# Design review: a minibinder against a RidA family protein

The target is a RidA family protein from Pseudomonadota.

Target sequence: MLEAVRSVADYHTLDEAEVLIGYMDGAAGLTGARNMTRSYWHGWRNGAVDAGFVDPDEAQLELEIDFATLAEL

Starting binder: SEEELSEEEREELREKAKKILEILVERAKEILEERGIDPSKVNVKDVVIFGSHFSLLGRLLGDPEVKEEIEEVLN

A model of the two together, with the target as the first chain:
Amino acid sequence: MLEAVRSVADYHTLDEAEVLIGYMDGAAGLTGARNMTRSYWHGWRNGAVDAGFVDPDEAQLELEIDFATLAEL
Amino acid sequence: SEEELSEEEREELREKAKKILEILVERAKEILEERGIDPSKVNVKDVVIFGSHFSLLGRLLGDPEVKEEIEEVLN
């Protein structure tokens, strides 16, 4: 089972290219790739949420809070 | 079978994704500067590819000019 990403530090263990690929697939409403990596799955879930196909889960909300602190926006 | 990508197809997709990320990062730097944030003081890739529904990534991908640049990469 793929473990969810819950912090920016955990996010840094991911492959950025795979995250982007998953994000674009999830935002397009695609089912997802075979041999899904943790990086791809993370992106896919977030793309699907951003496009409105699914609701955010707890891990995404936790990561979002951690990210807001890091970004100092 | 079915719809699995070959190793070569996956590598090509990764290369395109890296190019798309570069486009997104450059646009994000412009936005940060407009807001008075020095891009050298933040991890711009983290700002762009945070991967949450509040992330800048979704807004950048919806930008018409960014979409044109991305389409060129994907062609």

Nothing here was measured: every structure and outcome is a computed prediction.

## 1. E3D and F50W

Binder E3 grazes target R34, while binder F50 rests against target L63, E64 and F67. With both changed, the design ranks about level with the start, which remains the incumbent. W50 keeps target E64 and F67 but loses L63, so a larger ring seems to offer nothing extra.

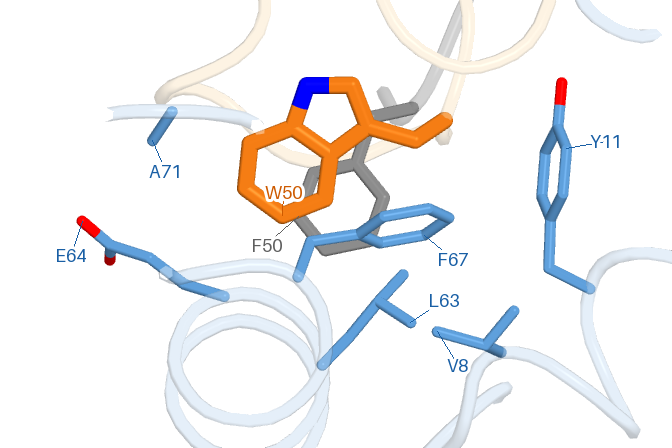
F50W beside target L63, E64 and F67, with the old side chain gray, the new one orange and target residues blue. Throughout, dashed lines are the polar contacts of just the one model drawn; the text counts only contacts that most of the models share.

## 2. L21V and L24H

In the binder's first helix, L21 lies against target E16 and L24 brushes target L20. The design ranks far lower and is dropped. It has no reliable predicted placement, so its contacts cannot be read. Shortening one leucine and making the other polar may spoil a hydrophobic face.

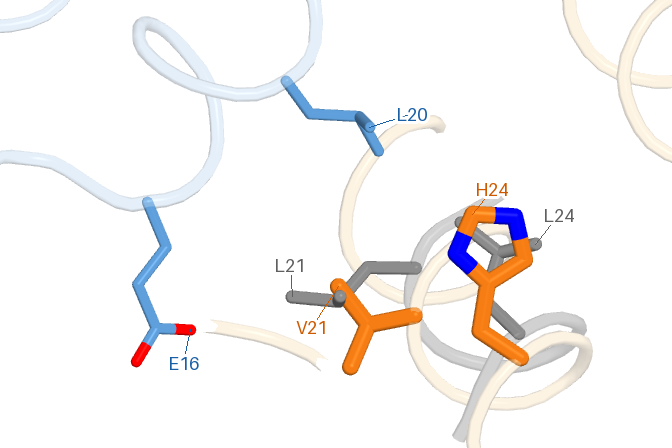
L21V and L24H with target E16 and L20.

## 3. I49L and G58P

Binder I49 contacts target Y11 and E16, with a backbone hydrogen bond to Y11; binder G58 has one to target Y23. This pair ranks higher and becomes the incumbent.

L49 meets target E16 and L20, and P58 meets target D50. Binder H53 moves from target D50 to a hydrogen bond with E64. Several backbone hydrogen bonds disappear, so the new leucine packing and rearranged loop may outweigh them, though neither change is tested alone.

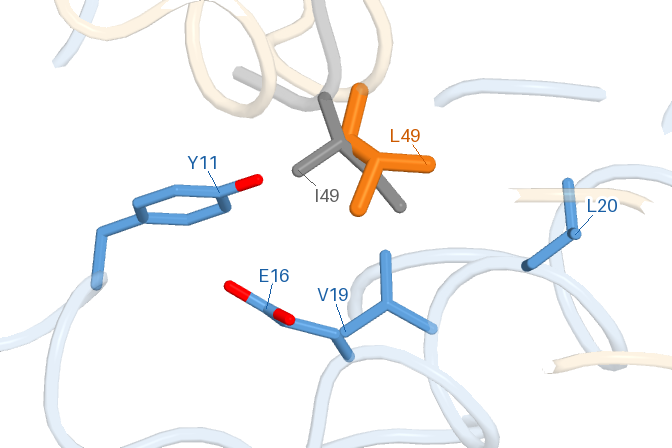
I49L among target Y11, E16, V19 and L20.

## 4. E4N, K45A, F50G and D63E

Binder E4 skims target R34, K45 forms a salt bridge with target E16, and F50 sits against target Y11, L63 and F67. Binder D63 has no lasting contact. The result ranks higher, and all four changes carry forward.

N4 hydrogen-bonds to target R34, A45 and G50 hardly reach the target, and E63 stays free. Binder L57 gains target L20. Removing two large side chains may let the binder settle onto that leucine, but the credit cannot be divided.

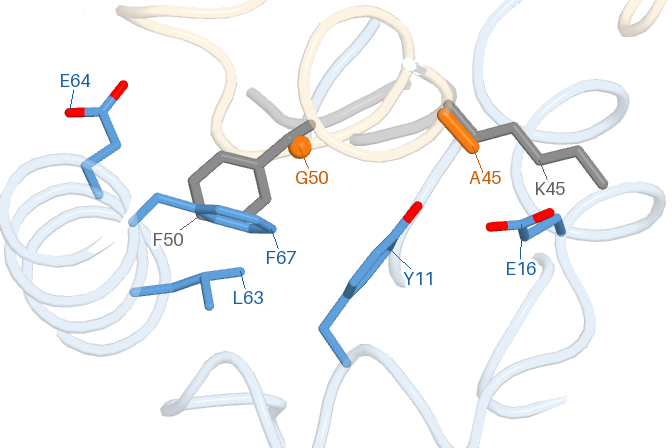
F50G and K45A near target Y11, E16, L63 and F67.

## 5. A45M, L49Y, S55K and L57Q

Binder A45 lightly touches target Y11 and E16, as S55 does target D50. Binder L49 contacts target E16 and L20, and L57 contacts target L20 and Y23. Ranking far lower, the design is set aside, and no dependable complex is predicted. A plausible cause is the replacement of two leucines around target L20 with a bulky tyrosine and a polar glutamine.

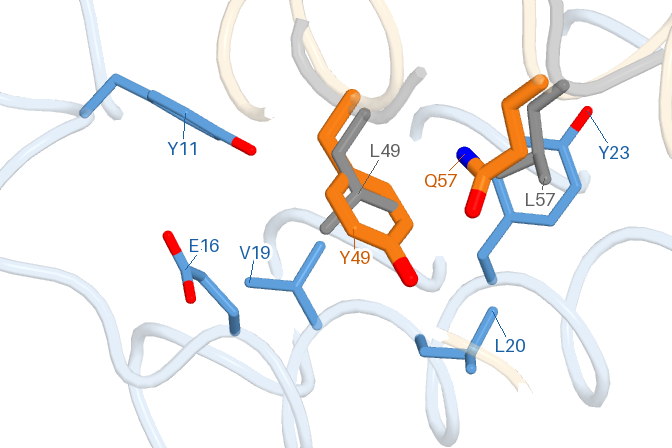
L49Y and L57Q with target E16, V19, L20 and Y23.

## 6. E3L, A17P and L49M

Binder E3 leans on target R34, binder A17 on target A17 and I21, and binder L49 on target E16 and L20. The incumbent stays, as this design ranks lower. L3 only grazes target R34, P17 keeps alanine's partners, and M49 meets target V19 and L20. Proline lacks the backbone NH that a helix uses for hydrogen bonding, so strain in the first helix is one possibility.

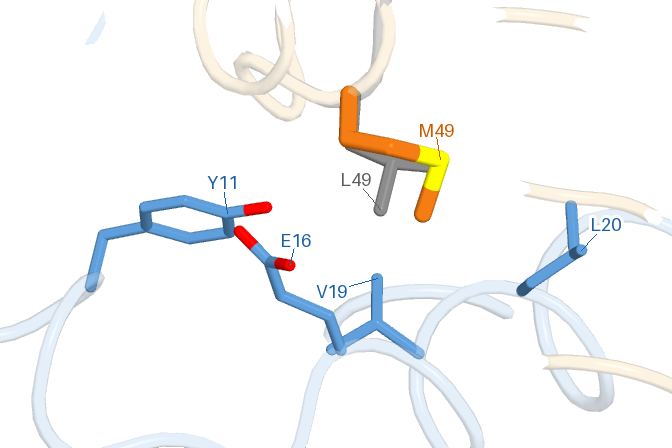
L49M among target Y11, E16, V19 and L20.

## 7. A17P and L61I

Binder A17 faces target A17 and I21, while binder L61 rests on target Y23. The pair ranks lower and is not kept. P17 holds the same partners, but binder L13 loses target I21 and I61 scarcely reaches target Y23. Two lower rankings now implicate proline, although the isoleucine's weaker packing may contribute.

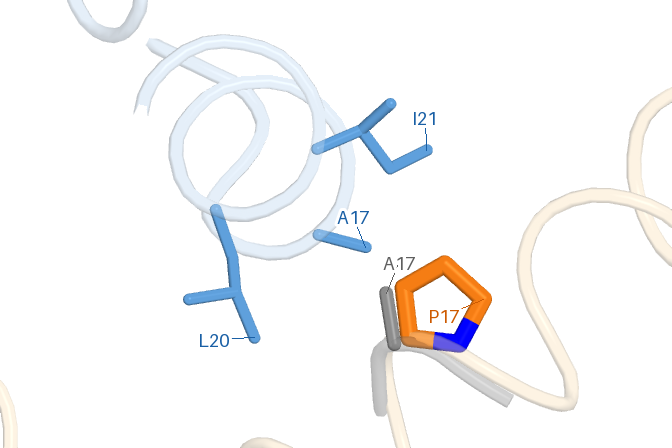
Binder A17P opposite target A17, L20 and I21.

## 8. E2F, N4D and V47E

Binder N4 hydrogen-bonds to target R34; binder E2 and V47 have no stable partners. The ranking is essentially unchanged, and the incumbent stands. None of the new residues engages the target steadily, while binder E3 gains a hydrogen bond to the backbone of target R34. The bond from binder N4 appears replaceable.

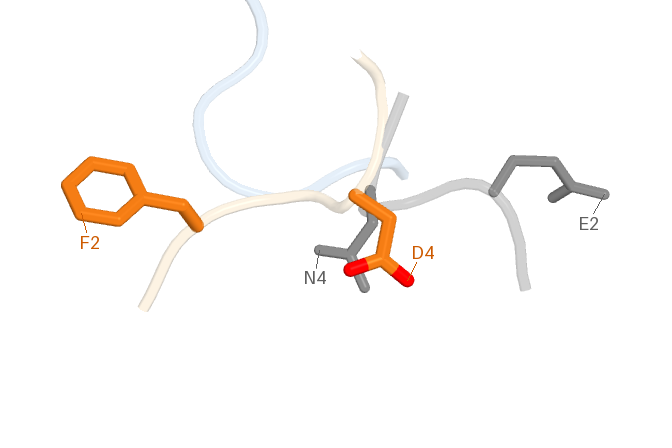
E2F and N4D, with the old binder laid onto the new pose and no target residue near enough to draw.

## 9. L5F and A17G

Binder L5 makes no consistent contact, and binder A17 touches target A17 and I21. This design roughly ties with the incumbent and is not adopted. F5 reaches target A33 and forms a backbone hydrogen bond with N35, while G17 makes only faint contact. Binder R14 loses its salt bridge to target E18, so gains and losses may cancel.

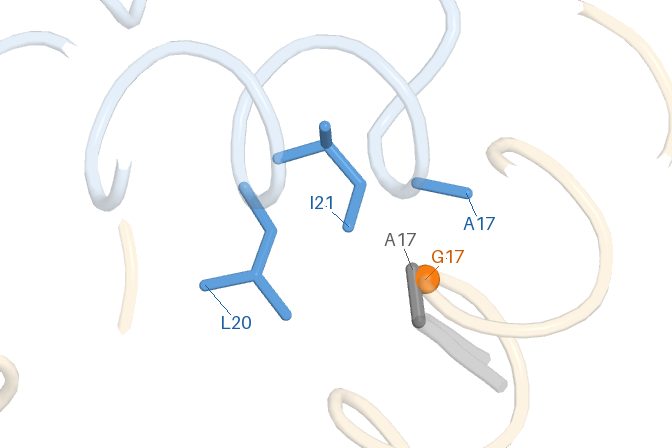
Binder A17G opposite target A17, L20 and I21.

## 10. R10Y, L24E and H53R

Binder R10 forms a salt bridge with target E18, L24 sits on target L20, and H53 touches target E64. Together the changes rank lower and are discarded. Y10 lies against target E18 and N35, R53 stays on target E64, and E24 nearly loses target L20. Neither binder position 10 nor R14 now forms a salt bridge with target E18. That loss, or a charge placed beside the target's leucine, could explain the drop.

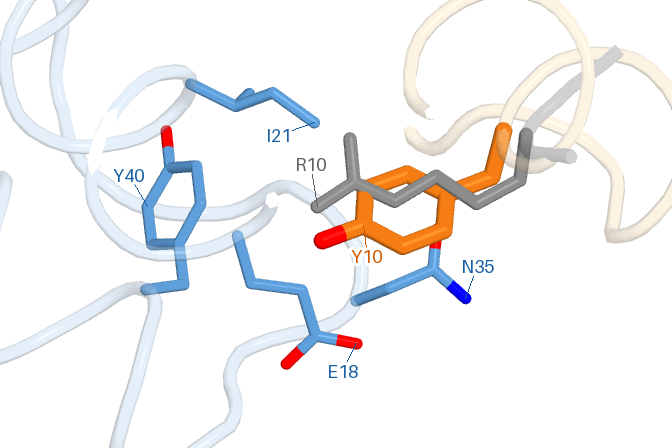
R10Y near target E18, I21, N35 and Y40.

## 11. E3P, R10H and K18R

Binder E3 contacts target R34, R10 pairs with target E18, and K18 brushes target A17. The design ranks about the same, leaving the incumbent in place. P3 has no regular partner, R18 remains marginal, and H10 hydrogen-bonds to target E18. A hydrogen bond may therefore serve as well as this salt bridge.

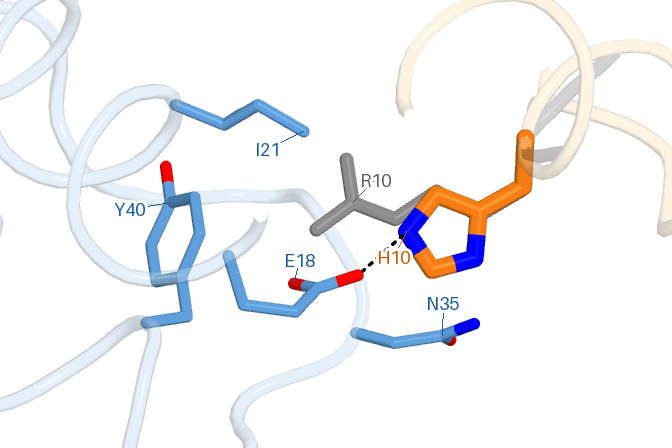
R10H near target E18, I21, N35 and Y40.

## 12. R10Q and L24V

Binder R10 supplies a salt bridge to target E18, and binder L24 nestles against target L20. The design ranks lower, so neither change survives. Q10 merely skims target N35, and V24 loses steady contact. Either loss may matter, but all three designs replacing binder L24 rank lower, suggesting that leucine's reach and hydrophobicity both count.

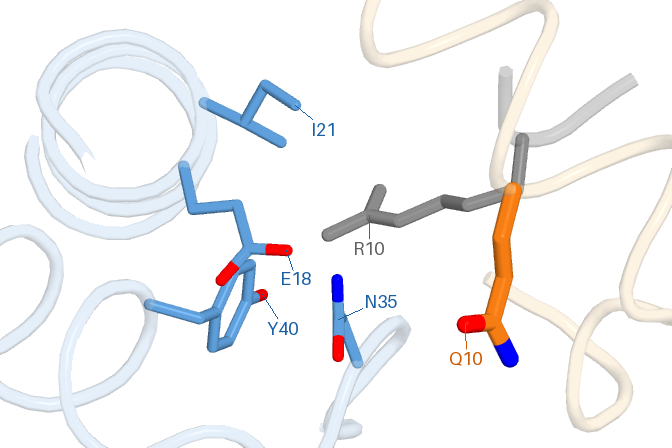
R10Q near target E18, I21, N35 and Y40.

## 13. V47R, G51V and S52G

Binder V47 and G51 lack steady contacts, while S52 hydrogen-bonds to target E64. This combination ranks higher and takes over as incumbent.

V51 fits against target Q60 and L63, and R47 has no lasting partner. G52 only brushes target E64, but binder H53 regains its hydrogen bond there. The likely benefit is added nonpolar packing with the target glutamate still satisfied, although no design isolates the valine.

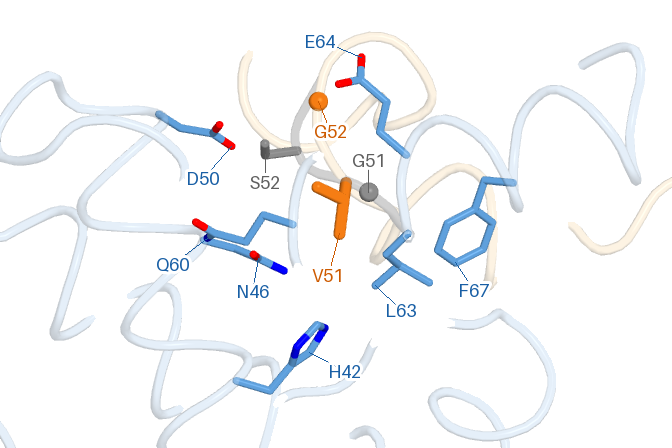
G51V and S52G beside target Q60, L63, E64 and F67.

## 14. E2A, L13M and A17G

Binder E2 has no stable contact, L13 touches target I21, and binder A17 touches target A17 and I21. A higher ranking makes this design the incumbent.

M13 spans target I21 and M36, while A2 and G17 touch the target only lightly. Binder N4 and R10 engage target N35, and binder L5 meets target M36. Flexible methionine beside a small glycine may help the binder fit this target loop. A17G brings no net gain in design 9, so any benefit from it probably depends on the accompanying changes.

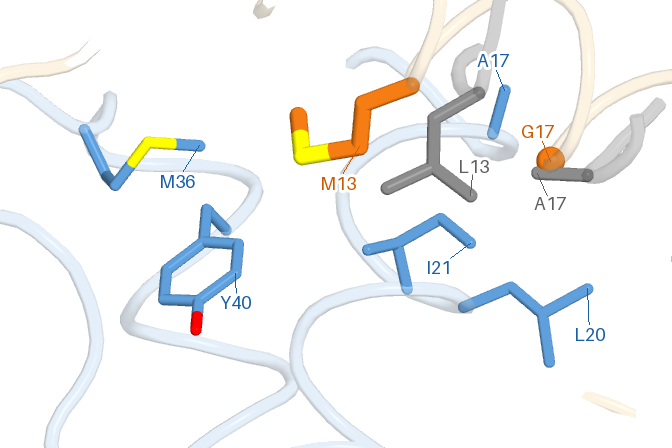
Binder L13M and A17G with target A17, L20, I21 and M36.

## 15. R14M, F54L, L57F and L61F

Binder R14 contacts target D15 and E18, forming a salt bridge with D15. Binder F54 rests on target F67 and A71, L57 on target L20 and Y23, and L61 on target Y23. The design ranks far lower and is rejected, with no trustworthy pose to inspect. Crowding two new rings around target Y23 could be responsible, as could removing the salt bridge or the ring at binder position 54.

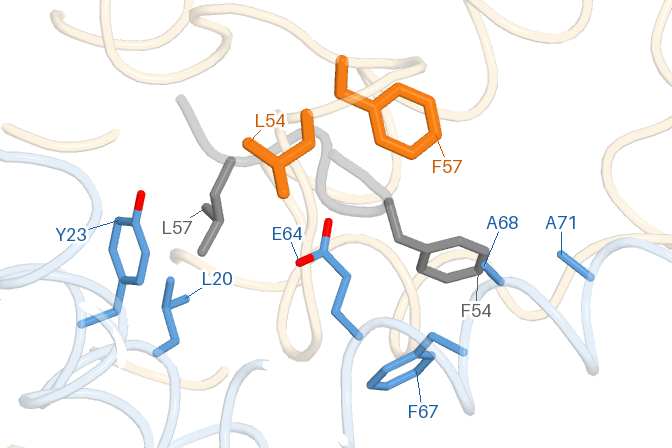
F54L and L57F, laid onto the earlier design's pose, with target L20, Y23, F67 and A71.

## 16. A45V, G50K and F54L

Binder A45 grazes target Y11 and E16, G50 grazes target F67, and F54 lies against target F67 and A71. The changes rank lower, and the incumbent holds. V45 gains firmer contact with target E16, and K50 with target F67, but L54 loses both partners. The missing aromatic packing is a likely cost, though the other changes may share the blame.

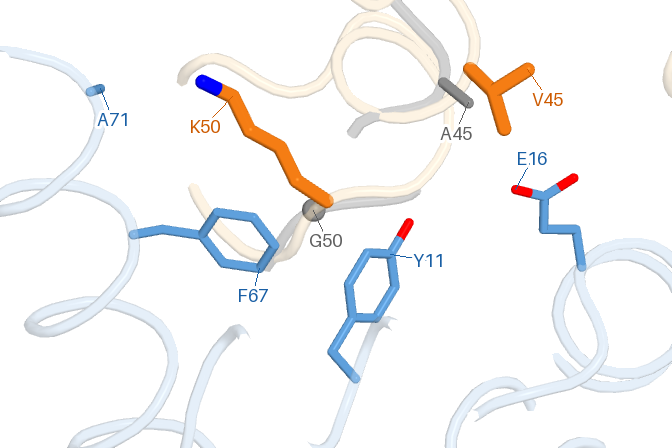
G50K and A45V near target Y11, E16, F67 and A71.

## The best design

Design 14 is the best overall, ranking far higher than the start with a confidently predicted interface. It combines the changes from designs 3, 4, 13 and 14.

Final binder: SAENLSEEEREEMREKGKKILEILVERAKEILEERGIDPSKVNVADRVLGVGHFSLLPRLLGEPEVKEEIEEVLN

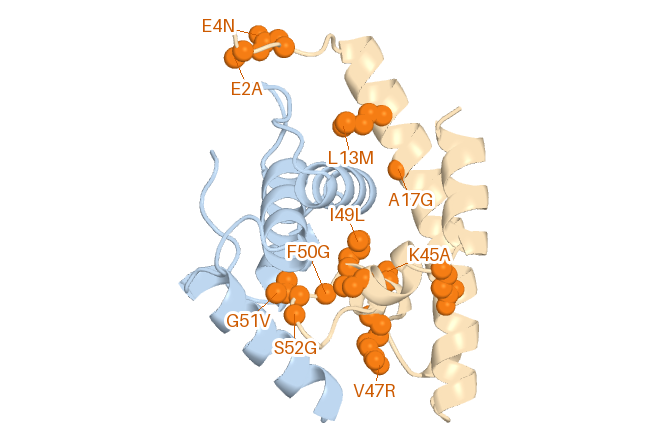
The final complex, with the target pale blue, the binder pale orange and side chains that differ from the start as orange spheres.

## What this target wants

The predictions favor an aliphatic cluster around target L20, Y23 and M24, supplied by binder I20, L21, L24, L49, L57 and L61. Along the target helix carrying Q60 to A71, they favor a compact hydrophobe at binder 51, a hydrogen-bond donor at 53 for target E64, and an aromatic ring at 54 for target F67. Binder D46 hydrogen-bonds to target H12 but, like binder I20, is never varied.

In the binder's first helix, the preferred pattern is methionine at 13 reaching target M36, glycine or alanine at 17, and arginine at 14 facing acidic target D15 and E18. Position 10 accepts arginine or histidine. The highest-ranked designs keep binder 45 and 50 small, while positions 2 to 4 and 47 appear permissive.

The predictions disfavor proline at binder 17, leucine at 54, and shorter, polar or aromatic replacements in the leucine cluster. Each of these preferences is inferred from changes made in combination.